Designing a nanobody against the ATP synthase epsilon chain

The target is the ATP synthase epsilon chain from Maricaulales.

Target sequence: MTDKLHFSLVSPEKELFSGNVDSVTVPGSEGDFGVYPEHMPVMTTIRPGAISVMNDDAERRIYIIGGFADVTQEGLTILAEQAVELADLDPAKLAQDITNAEEDVRDADNDDKREAAEENLDTLRSMQSAMNA

Starting nanobody, numbered sequentially along the chain: QVQLQESGGGLVQAGGSLRLSCAASGSISSFDAVGWYRQAPGKQRELVAVIFRTIIYYADSVKGRFTISRDNAKNTVYLQMDSLRPEDTAVYYCNAQSVRRPEENYWGQGTQVTVSS

Co-folded model of the target and the binder:
């Protein structure tokens, strides 16, 4: 029936989710947008950030790293290099991971290592911010 | 700015094969997503296959028959189309997109594929 959106979340190895939901909010490259049943076609890369999956008054928030969204009349497919459900995160472990990432930035001995460490730190901080929103 | 040029389309009998090429005027390795879309007359454009970073994705209608690949040294993306059917008849477009530079979303002019029964 047209009251639900078919949503698939796919990673390199497997399909992480497939099912019918009310809506998904996506951080698209040109801004956040909501996907509802029978949404107009859209094909876009996804900025790093949390998607919000609404179903039966419940919200699931999944942090997407490296995402691409394809919206058709049949539904929404998200390709993700990594996906982390925010509810599964341990705040204390995330805080420790951030501390460790800060040390990695300080300890980097060349520009390539520093840049990679800074990207990791930015991701962890963004996940923490999304978790607390 | 990058320009994309498709080639390899044409008329082929059902069950036949074609290989599409998309040559880029610059490096395709800098794009997060490179892929193929198609549009049949009177229909909306649809995704056929995409290489998104480490993920290769195919539309259900072409899985097992089409193979996407790329050669970064030649700045070229390929679509090998096997076991072609009349419903594969469409204009096929190449696309390249970047996550960090949203203005970098480039389309080719398209190449016609016609599959006769």
């Amino acid at each position: 029936m047209t009251d639900k959106l078919h949503f698939s979340l796919v990673s390199p190895e497997k399909e992480l989710f497939s099912g019918n939901v009310d809506s998904v909010t996506v951080p698209g490259s040109e801004g956040d947008f909501g996907v509802y049943p029978e949404h107009m076609p859209v094909m876009t890369t996804i900025r790093p950030g949390a998607i919000s999956v609404m179903n039966d008054d419940a919200e699931r928030r999944i942090y997407i790293i490296g995402g691409f969204a394809d919206v058709t009349q049949e539904g929404l497919t998200i390709l993700a290099e990594q996906a982390v459900e925010l509810a599964d995160l341990d705040p204390a472990k995330l805080a420790q991971d951030i501390t460790n990432a800060e040390e990695d930035v300080r300890d980097a001995d060349n520009d390539d290592k520093r840049e990679a460490a800074e990207e990791n730190l930015d991701t962890l901080r963004s996940m923490q911010s999304a978790m607390n929103a | 700015q990058v320009q994309l040029q498709e080639s390899g389309g044409g008329l082929v009998q059902a069950g036949g094969s074609l290989r599409l090429s998309c040559a880029a005027s610059g490096s395709i390795s800098s794009f997060d997503a490179v892929g193929w879309y198609r549009q049949a007359p009177g229909k909306q454009r649809e995704l056929v296959a995409v290489i998104f970073r480490t993920i290769i994705y195919y539309a259900d209608s072409v899985k097992g028959r089409f193979t996407i690949s790329r050669d970064n040294a030649k700045n070229t993306v390929y679509l090998q189309m096997d076991s072609l059917r009349p419903e594969d008849t469409a204009v096929y477009y190449c696309n390249a997109q970047s996550v960090r530079r949203p203005e970098e979303n480039y389309w080719g002019q398209g190449t016609q594929v016609t599959v006769s029964s």

All structures and binding changes described here are computed predictions, not measurements.

Step 1. What does Ile55Tyr do in the binder's CDR2 loop? Result: The swap is expected to reduce affinity. Ile55 rests against the target's Ser11, Pro12, Leu79 and Ala80, but with tyrosine the binder has no reliable predicted placement. The larger ring may fit this patch poorly as the loop stands. The starting design remains the running best.

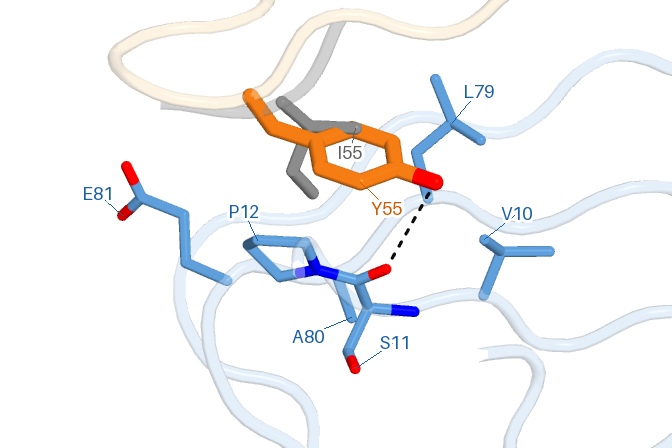
Ile55Tyr, with the old side chain in gray, the new one in orange and target residues, including Ser11, Pro12, Leu79 and Ala80, in blue. Each close-up shows one of several predicted models, with close polar atoms joined by dashes; a bond that most other predictions lack is treated as absent in the text.

Step 2. How does the binder respond to Gln97Tyr in CDR3? Result: This change is expected to enhance affinity. Glutamine only grazes the target's Met43, Thr44, Thr45 and Phe68. Tyrosine settles against Met43, Thr44 and Phe68 and hydrogen-bonds to the Met43 backbone, so it probably suits the site by pairing a broad hydrophobic ring with a polar tip. Elsewhere, binder Tyr37 gains a hydrogen bond to target Asp70, and binder Asp32 and Asn95 gain packing, while Gln44 and Leu47 lose some. Tyr97 is carried forward.

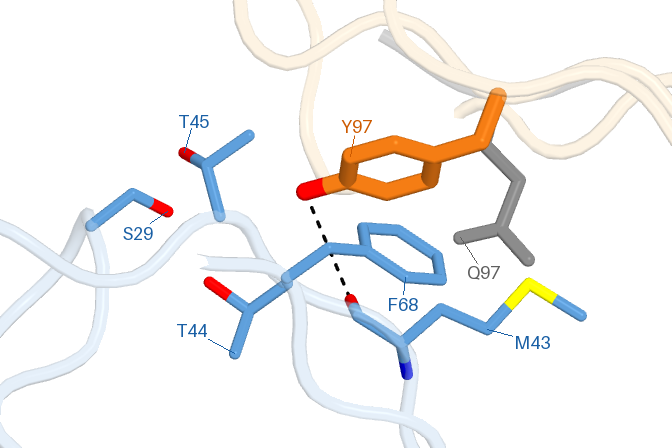
Gln97Tyr beside target Met43, Thr44, Thr45 and Phe68, with the old binder overlaid on the new pose.

Step 3. What if that position takes an acid, through Tyr97Asp? Result: Aspartate is expected to reduce affinity sharply. The prediction no longer settles on a binding mode. A short, charged side chain probably cannot replace the ring's cover of target Met43 and Phe68, and burying a charge there would be costly. Tyr97 stays.

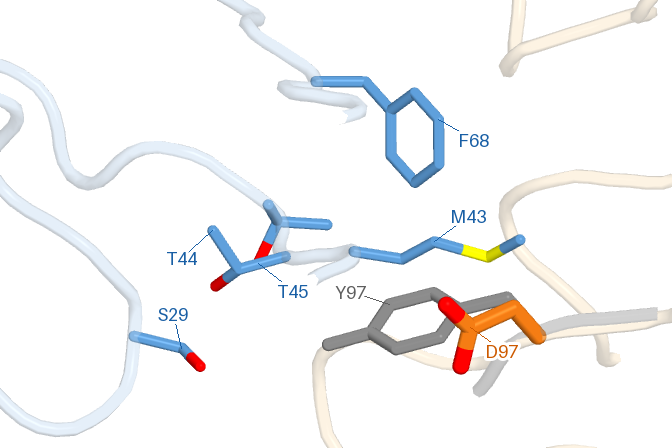
Tyr97Asp overlaid on the earlier pose, near target Met43, Thr44 and Phe68.

Step 4. How does Ile55Tyr fare with Tyr97 in place? Result: Here it is expected to reduce affinity greatly. In the running best, Ile55 touches the target's Pro12, Leu79, Ala80 and Glu81, whereas the variant cannot be placed with confidence. Crowding in this setting is again a plausible cause, and the swap is dropped.

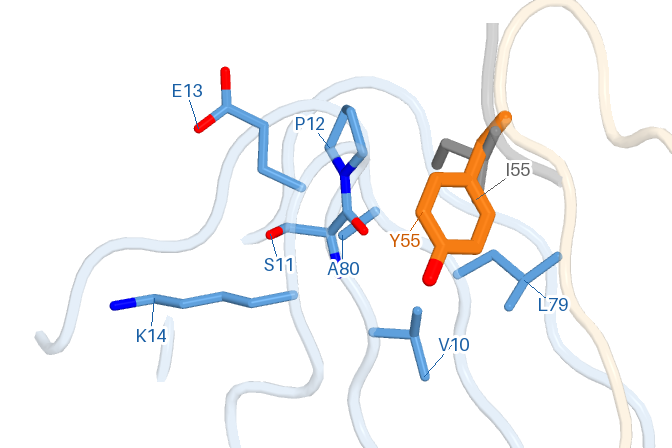
Ile55Tyr overlaid on the earlier pose, near target Val10 through Lys14, Leu79 and Ala80.

Step 5. What happens when Phe52Asn and Tyr97Met come together? Result: The pair is expected to reduce affinity by a wide margin. Binder Phe52, in CDR2, lies across the target's Gly66, Gly67, Phe68 and Leu79, and Tyr97 covers the neighboring patch around target Met43. With both rings gone, no dependable complex emerges. Neither swap is tested alone, so the loss cannot be divided between them, and neither is kept.

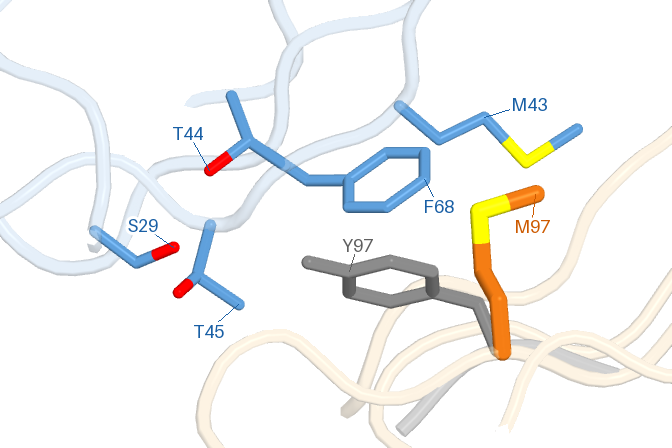
Tyr97Met overlaid on the earlier pose, beside target Met43, Thr44, Thr45 and Phe68.

Step 6. What does a positive charge bring, with Tyr97Arg? Result: Arginine is expected to reduce affinity. It still leans on target Met43 and Phe68 and adds a salt bridge to Asp70, but it gives up the Thr44 contact and the hydrogen bond to the Met43 backbone. Binder Asp32, Tyr57 and Asn95 also lose packing. The new charge pair apparently does not repay those losses, so the running best keeps tyrosine.

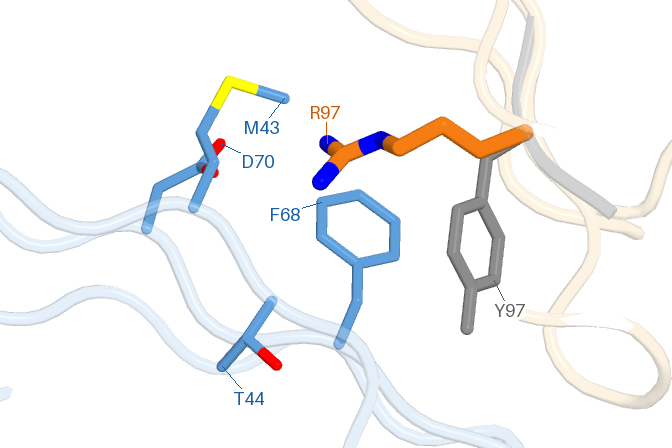
Tyr97Arg with target Met43, Thr44, Phe68 and Asp70, the old binder overlaid on the new pose.

Step 7. And a purely hydrophobic side chain, with Tyr97Leu? Result: Leucine is also expected to reduce affinity. It meets target Thr45 and Phe68 but loses Met43 and Thr44, and its side chain cannot hydrogen-bond. The binder shifts, gaining some contacts while losing others, including the bond from its Tyr37 to target Asp70. Hydrophobicity alone seems insufficient here, and Tyr97 is retained.

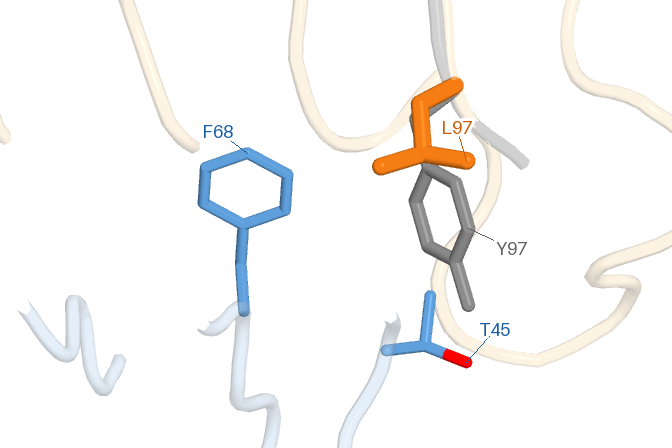
Tyr97Leu with target Thr45 and Phe68, the old binder overlaid on the new pose.

Step 8. Further along CDR3, what comes of Val99Asp? Result: This swap is expected to enhance affinity. In the running best, valine sits against target Ser29. Aspartate keeps that contact, and it also touches and hydrogen-bonds to Thr45. A short hydrogen-bond acceptor is a plausible match for these small, hydroxyl-bearing residues. Asp99 joins Tyr97 in the running best.

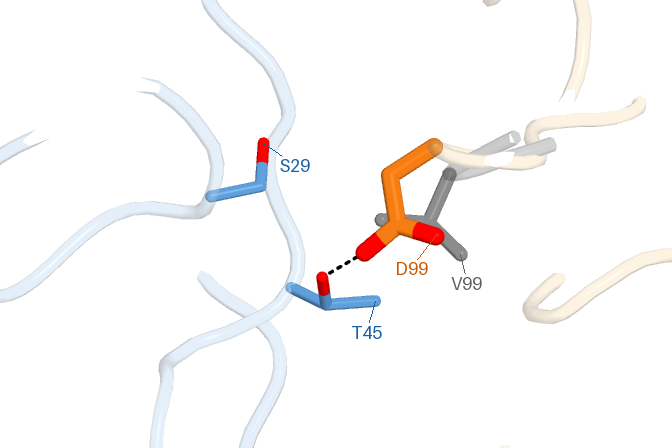
Val99Asp beside target Ser29 and Thr45.

Step 9. What is the effect of Phe52Lys in CDR2? Result: Lysine is expected to reduce affinity severely. Phenylalanine covers target Gly66, Gly67, Phe68 and Leu79, while the variant's position on the target is uncertain. Glycines leave the backbone open for a flat ring to lie on, and a flexible, charged chain is probably a poor substitute. Phe52 stays.

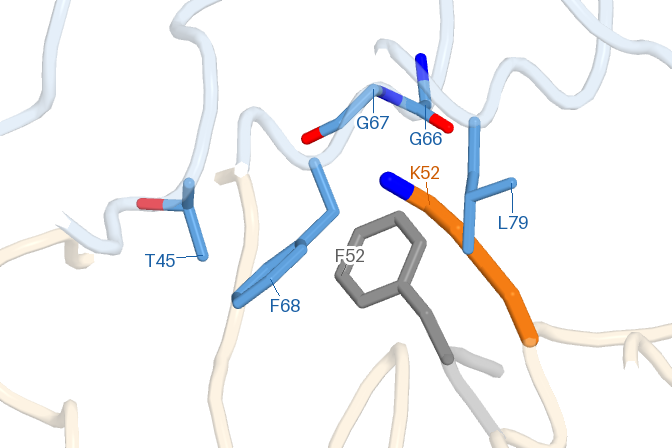
Phe52Lys among target Thr45, Gly66, Gly67, Phe68 and Leu79.

Step 10. How does an aromatic ring fare in Asp99Tyr? Result: It is expected to reduce affinity steeply. Aspartate fits against target Ser29 and Thr45, but tyrosine yields no trustworthy arrangement of the two proteins. Although tyrosine can hydrogen-bond, its hydroxyl likely sits too far out to reproduce the bond to Thr45. The running best is unchanged.

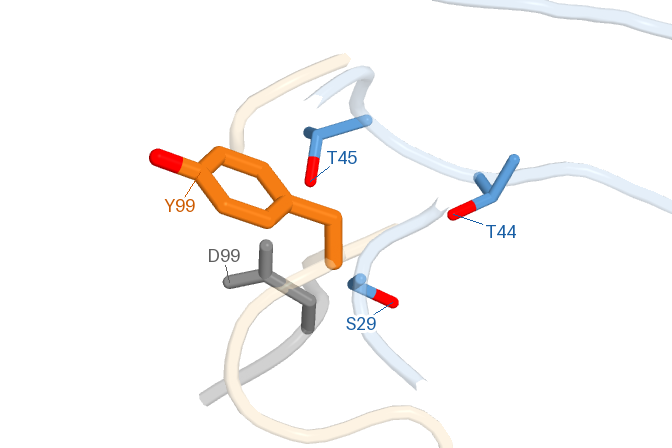
Asp99Tyr overlaid on the earlier pose, near target Ser29, Thr44 and Thr45.

Step 11. What about combining Ile55Val with Tyr97Arg? Result: Together they are expected to reduce affinity markedly. Valine trims the side chain facing target Pro12 and Leu79, arginine replaces the ring at target Met43, and the predicted docking becomes unreliable. Arginine alone does less harm in step 6, which hints that valine adds to the loss, though that earlier design also lacks Asp99. Both swaps are discarded.

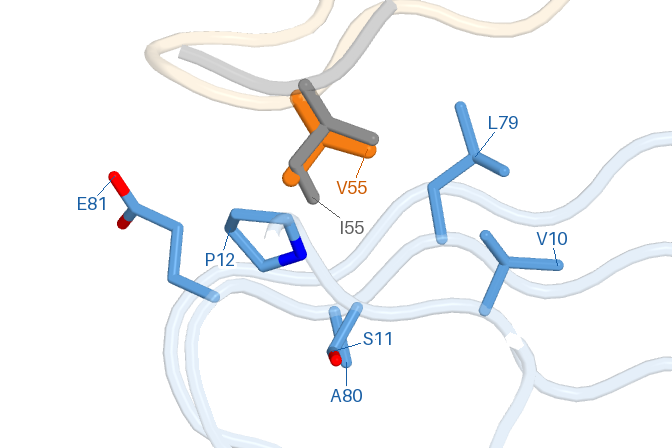
Ile55Val near target Val10, Ser11, Pro12, Leu79, Ala80 and Glu81.

Step 12. What follows from Asp99Leu, which keeps a similar shape without the charge? Result: The change is expected to reduce affinity strongly. Leucine still touches target Thr45 but loses the hydrogen bond and the Ser29 contact. Binder Asp32, Asn95 and Tyr97 lose packing too. This suggests that polarity matters at position 99, beyond simply fitting the space. Asp99 remains.

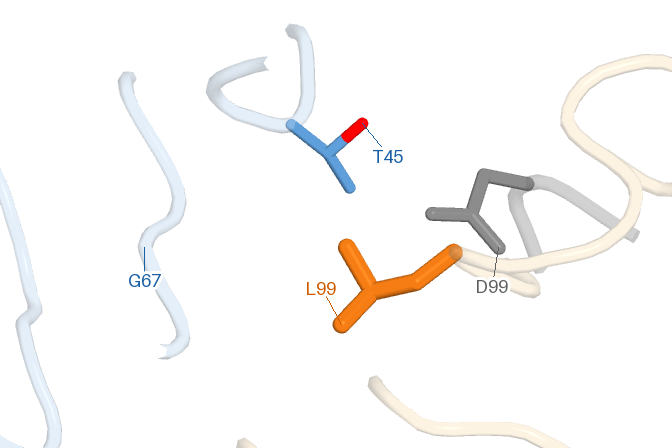
Asp99Leu with target Thr45 and Gly67, the old binder overlaid on the new pose.

Step 13. What do the adjacent CDR2 swaps Ile55Tyr and Ile56Thr do together? Result: The combination is expected to enhance affinity. Tyr55 keeps isoleucine's contacts with target Pro12 and Glu81 but leaves Leu79 and Ala80. Thr56 just brushes Pro12, whereas Ile56 has no consistent partner. The binder shifts, bringing its Leu47 and Val50 onto target Leu79 in place of Phe52. Binder Gln44 meets target Glu74, a likely repulsion between binder Glu46 and Glu74 disappears, and binder Tyr37 loses its bond to target Asp70. The new pose may explain why tyrosine fares differently than in steps 1 and 4. However, Thr56 is never tested alone and those designs lack Asp99, so neither swap earns sole credit. Both are carried forward.

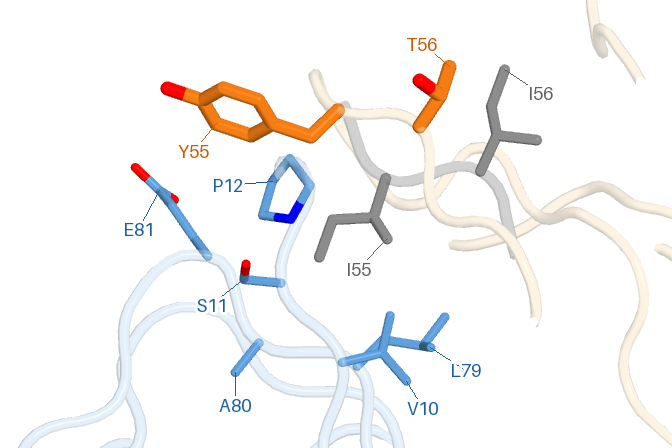
Ile55Tyr and Ile56Thr near target Val10, Ser11, Pro12, Leu79, Ala80 and Glu81.

Step 14. How does this running best respond to Asp99Phe? Result: Phenylalanine is expected to reduce affinity greatly. Asp99 still hydrogen-bonds to target Thr45 in the shifted pose, and the variant has no convincing predicted fit. As with tyrosine and leucine, losing the short polar group is the likely cause. Aspartate is kept.

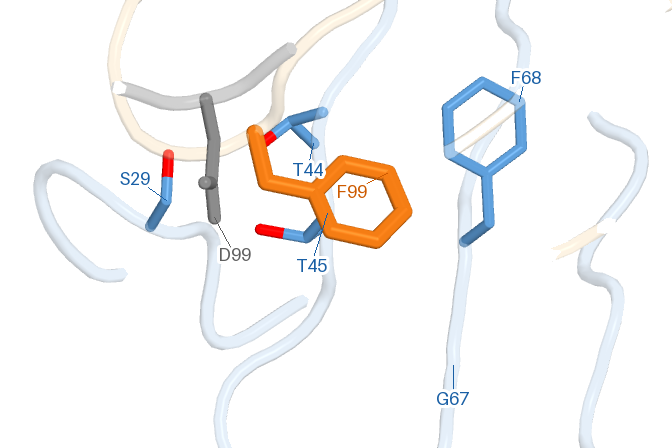
Asp99Phe overlaid on the earlier pose, near target Ser29, Thr44, Thr45, Gly67 and Phe68.

Step 15. What does Asn105Leu do in CDR3? Result: This swap is expected to reduce affinity. Asparagine only skims target Met43, while leucine makes fuller contact. Binder Tyr37 also regains its hydrogen bond to target Asp70, and binder Pro102 reaches target Glu30. These gains do not explain the outcome. Asn105 stays.

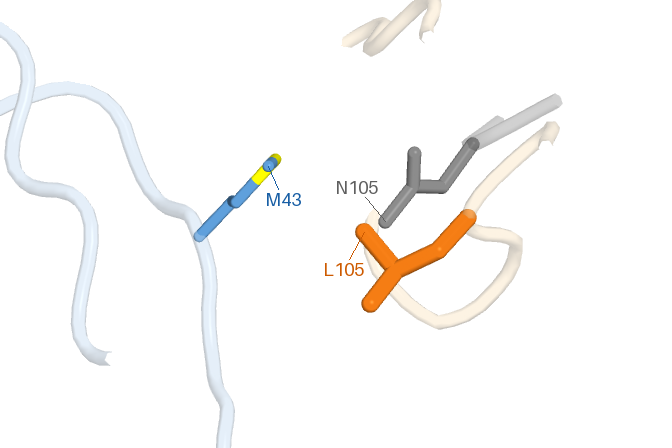
Asn105Leu beside target Met43.

The best design overall comes from step 13. It carries Ile55Tyr, Ile56Thr, Gln97Tyr and Val99Asp, which together are expected to enhance affinity greatly over the start, and its interface is predicted with confidence.

Final sequence: QVQLQESGGGLVQAGGSLRLSCAASGSISSFDAVGWYRQAPGKQRELVAVIFRTYTYYADSVKGRFTISRDNAKNTVYLQMDSLRPEDTAVYYCNAYSDRRPEENYWGQGTQVTVSS

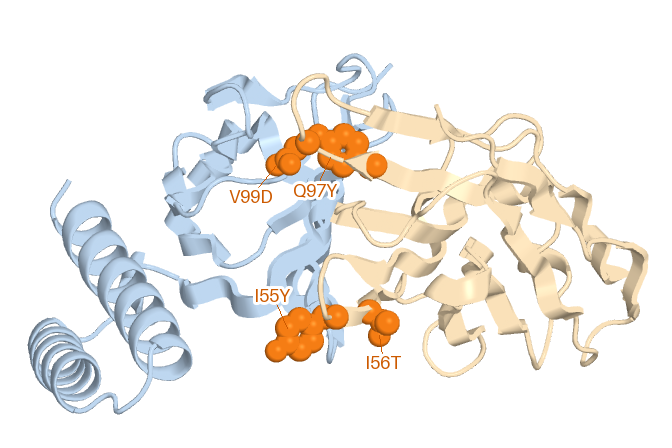
The final complex, with the target in pale blue, the binder in pale orange and the side chains that differ from the start as orange spheres.

For this target, the predictions favor aromatic rings around its Phe68, with a short polar side chain nearby. Binder position 97 does best with tyrosine, which covers target Met43, Thr44 and Phe68. Its hydrogen bond is absent from the final pose, so the ring's fit may be the more lasting contribution. Position 52 favors phenylalanine over the target's Gly66 to Phe68 stretch, and position 99 favors aspartate, hydrogen-bonded to target Thr45.

Around that core, binder Leu47, Val50 and Tyr57 give target Leu79 a hydrophobic cover, and binder Tyr37, Asn95 and Trp107 surround target Met43. Binder Arg45 and Arg101 form salt bridges with target Asp70 and Glu30, respectively. These supporting roles rest on the modelled structure alone, since no step tests them.

The predictions argue against lysine at 52, against aspartate, arginine or leucine at 97, and against bulky or hydrophobic side chains at 99. Tyrosine at 55 is favored only in the company of Thr56 and Asp99, and asparagine is preferred to leucine at 105, even though leucine makes more contact with the target.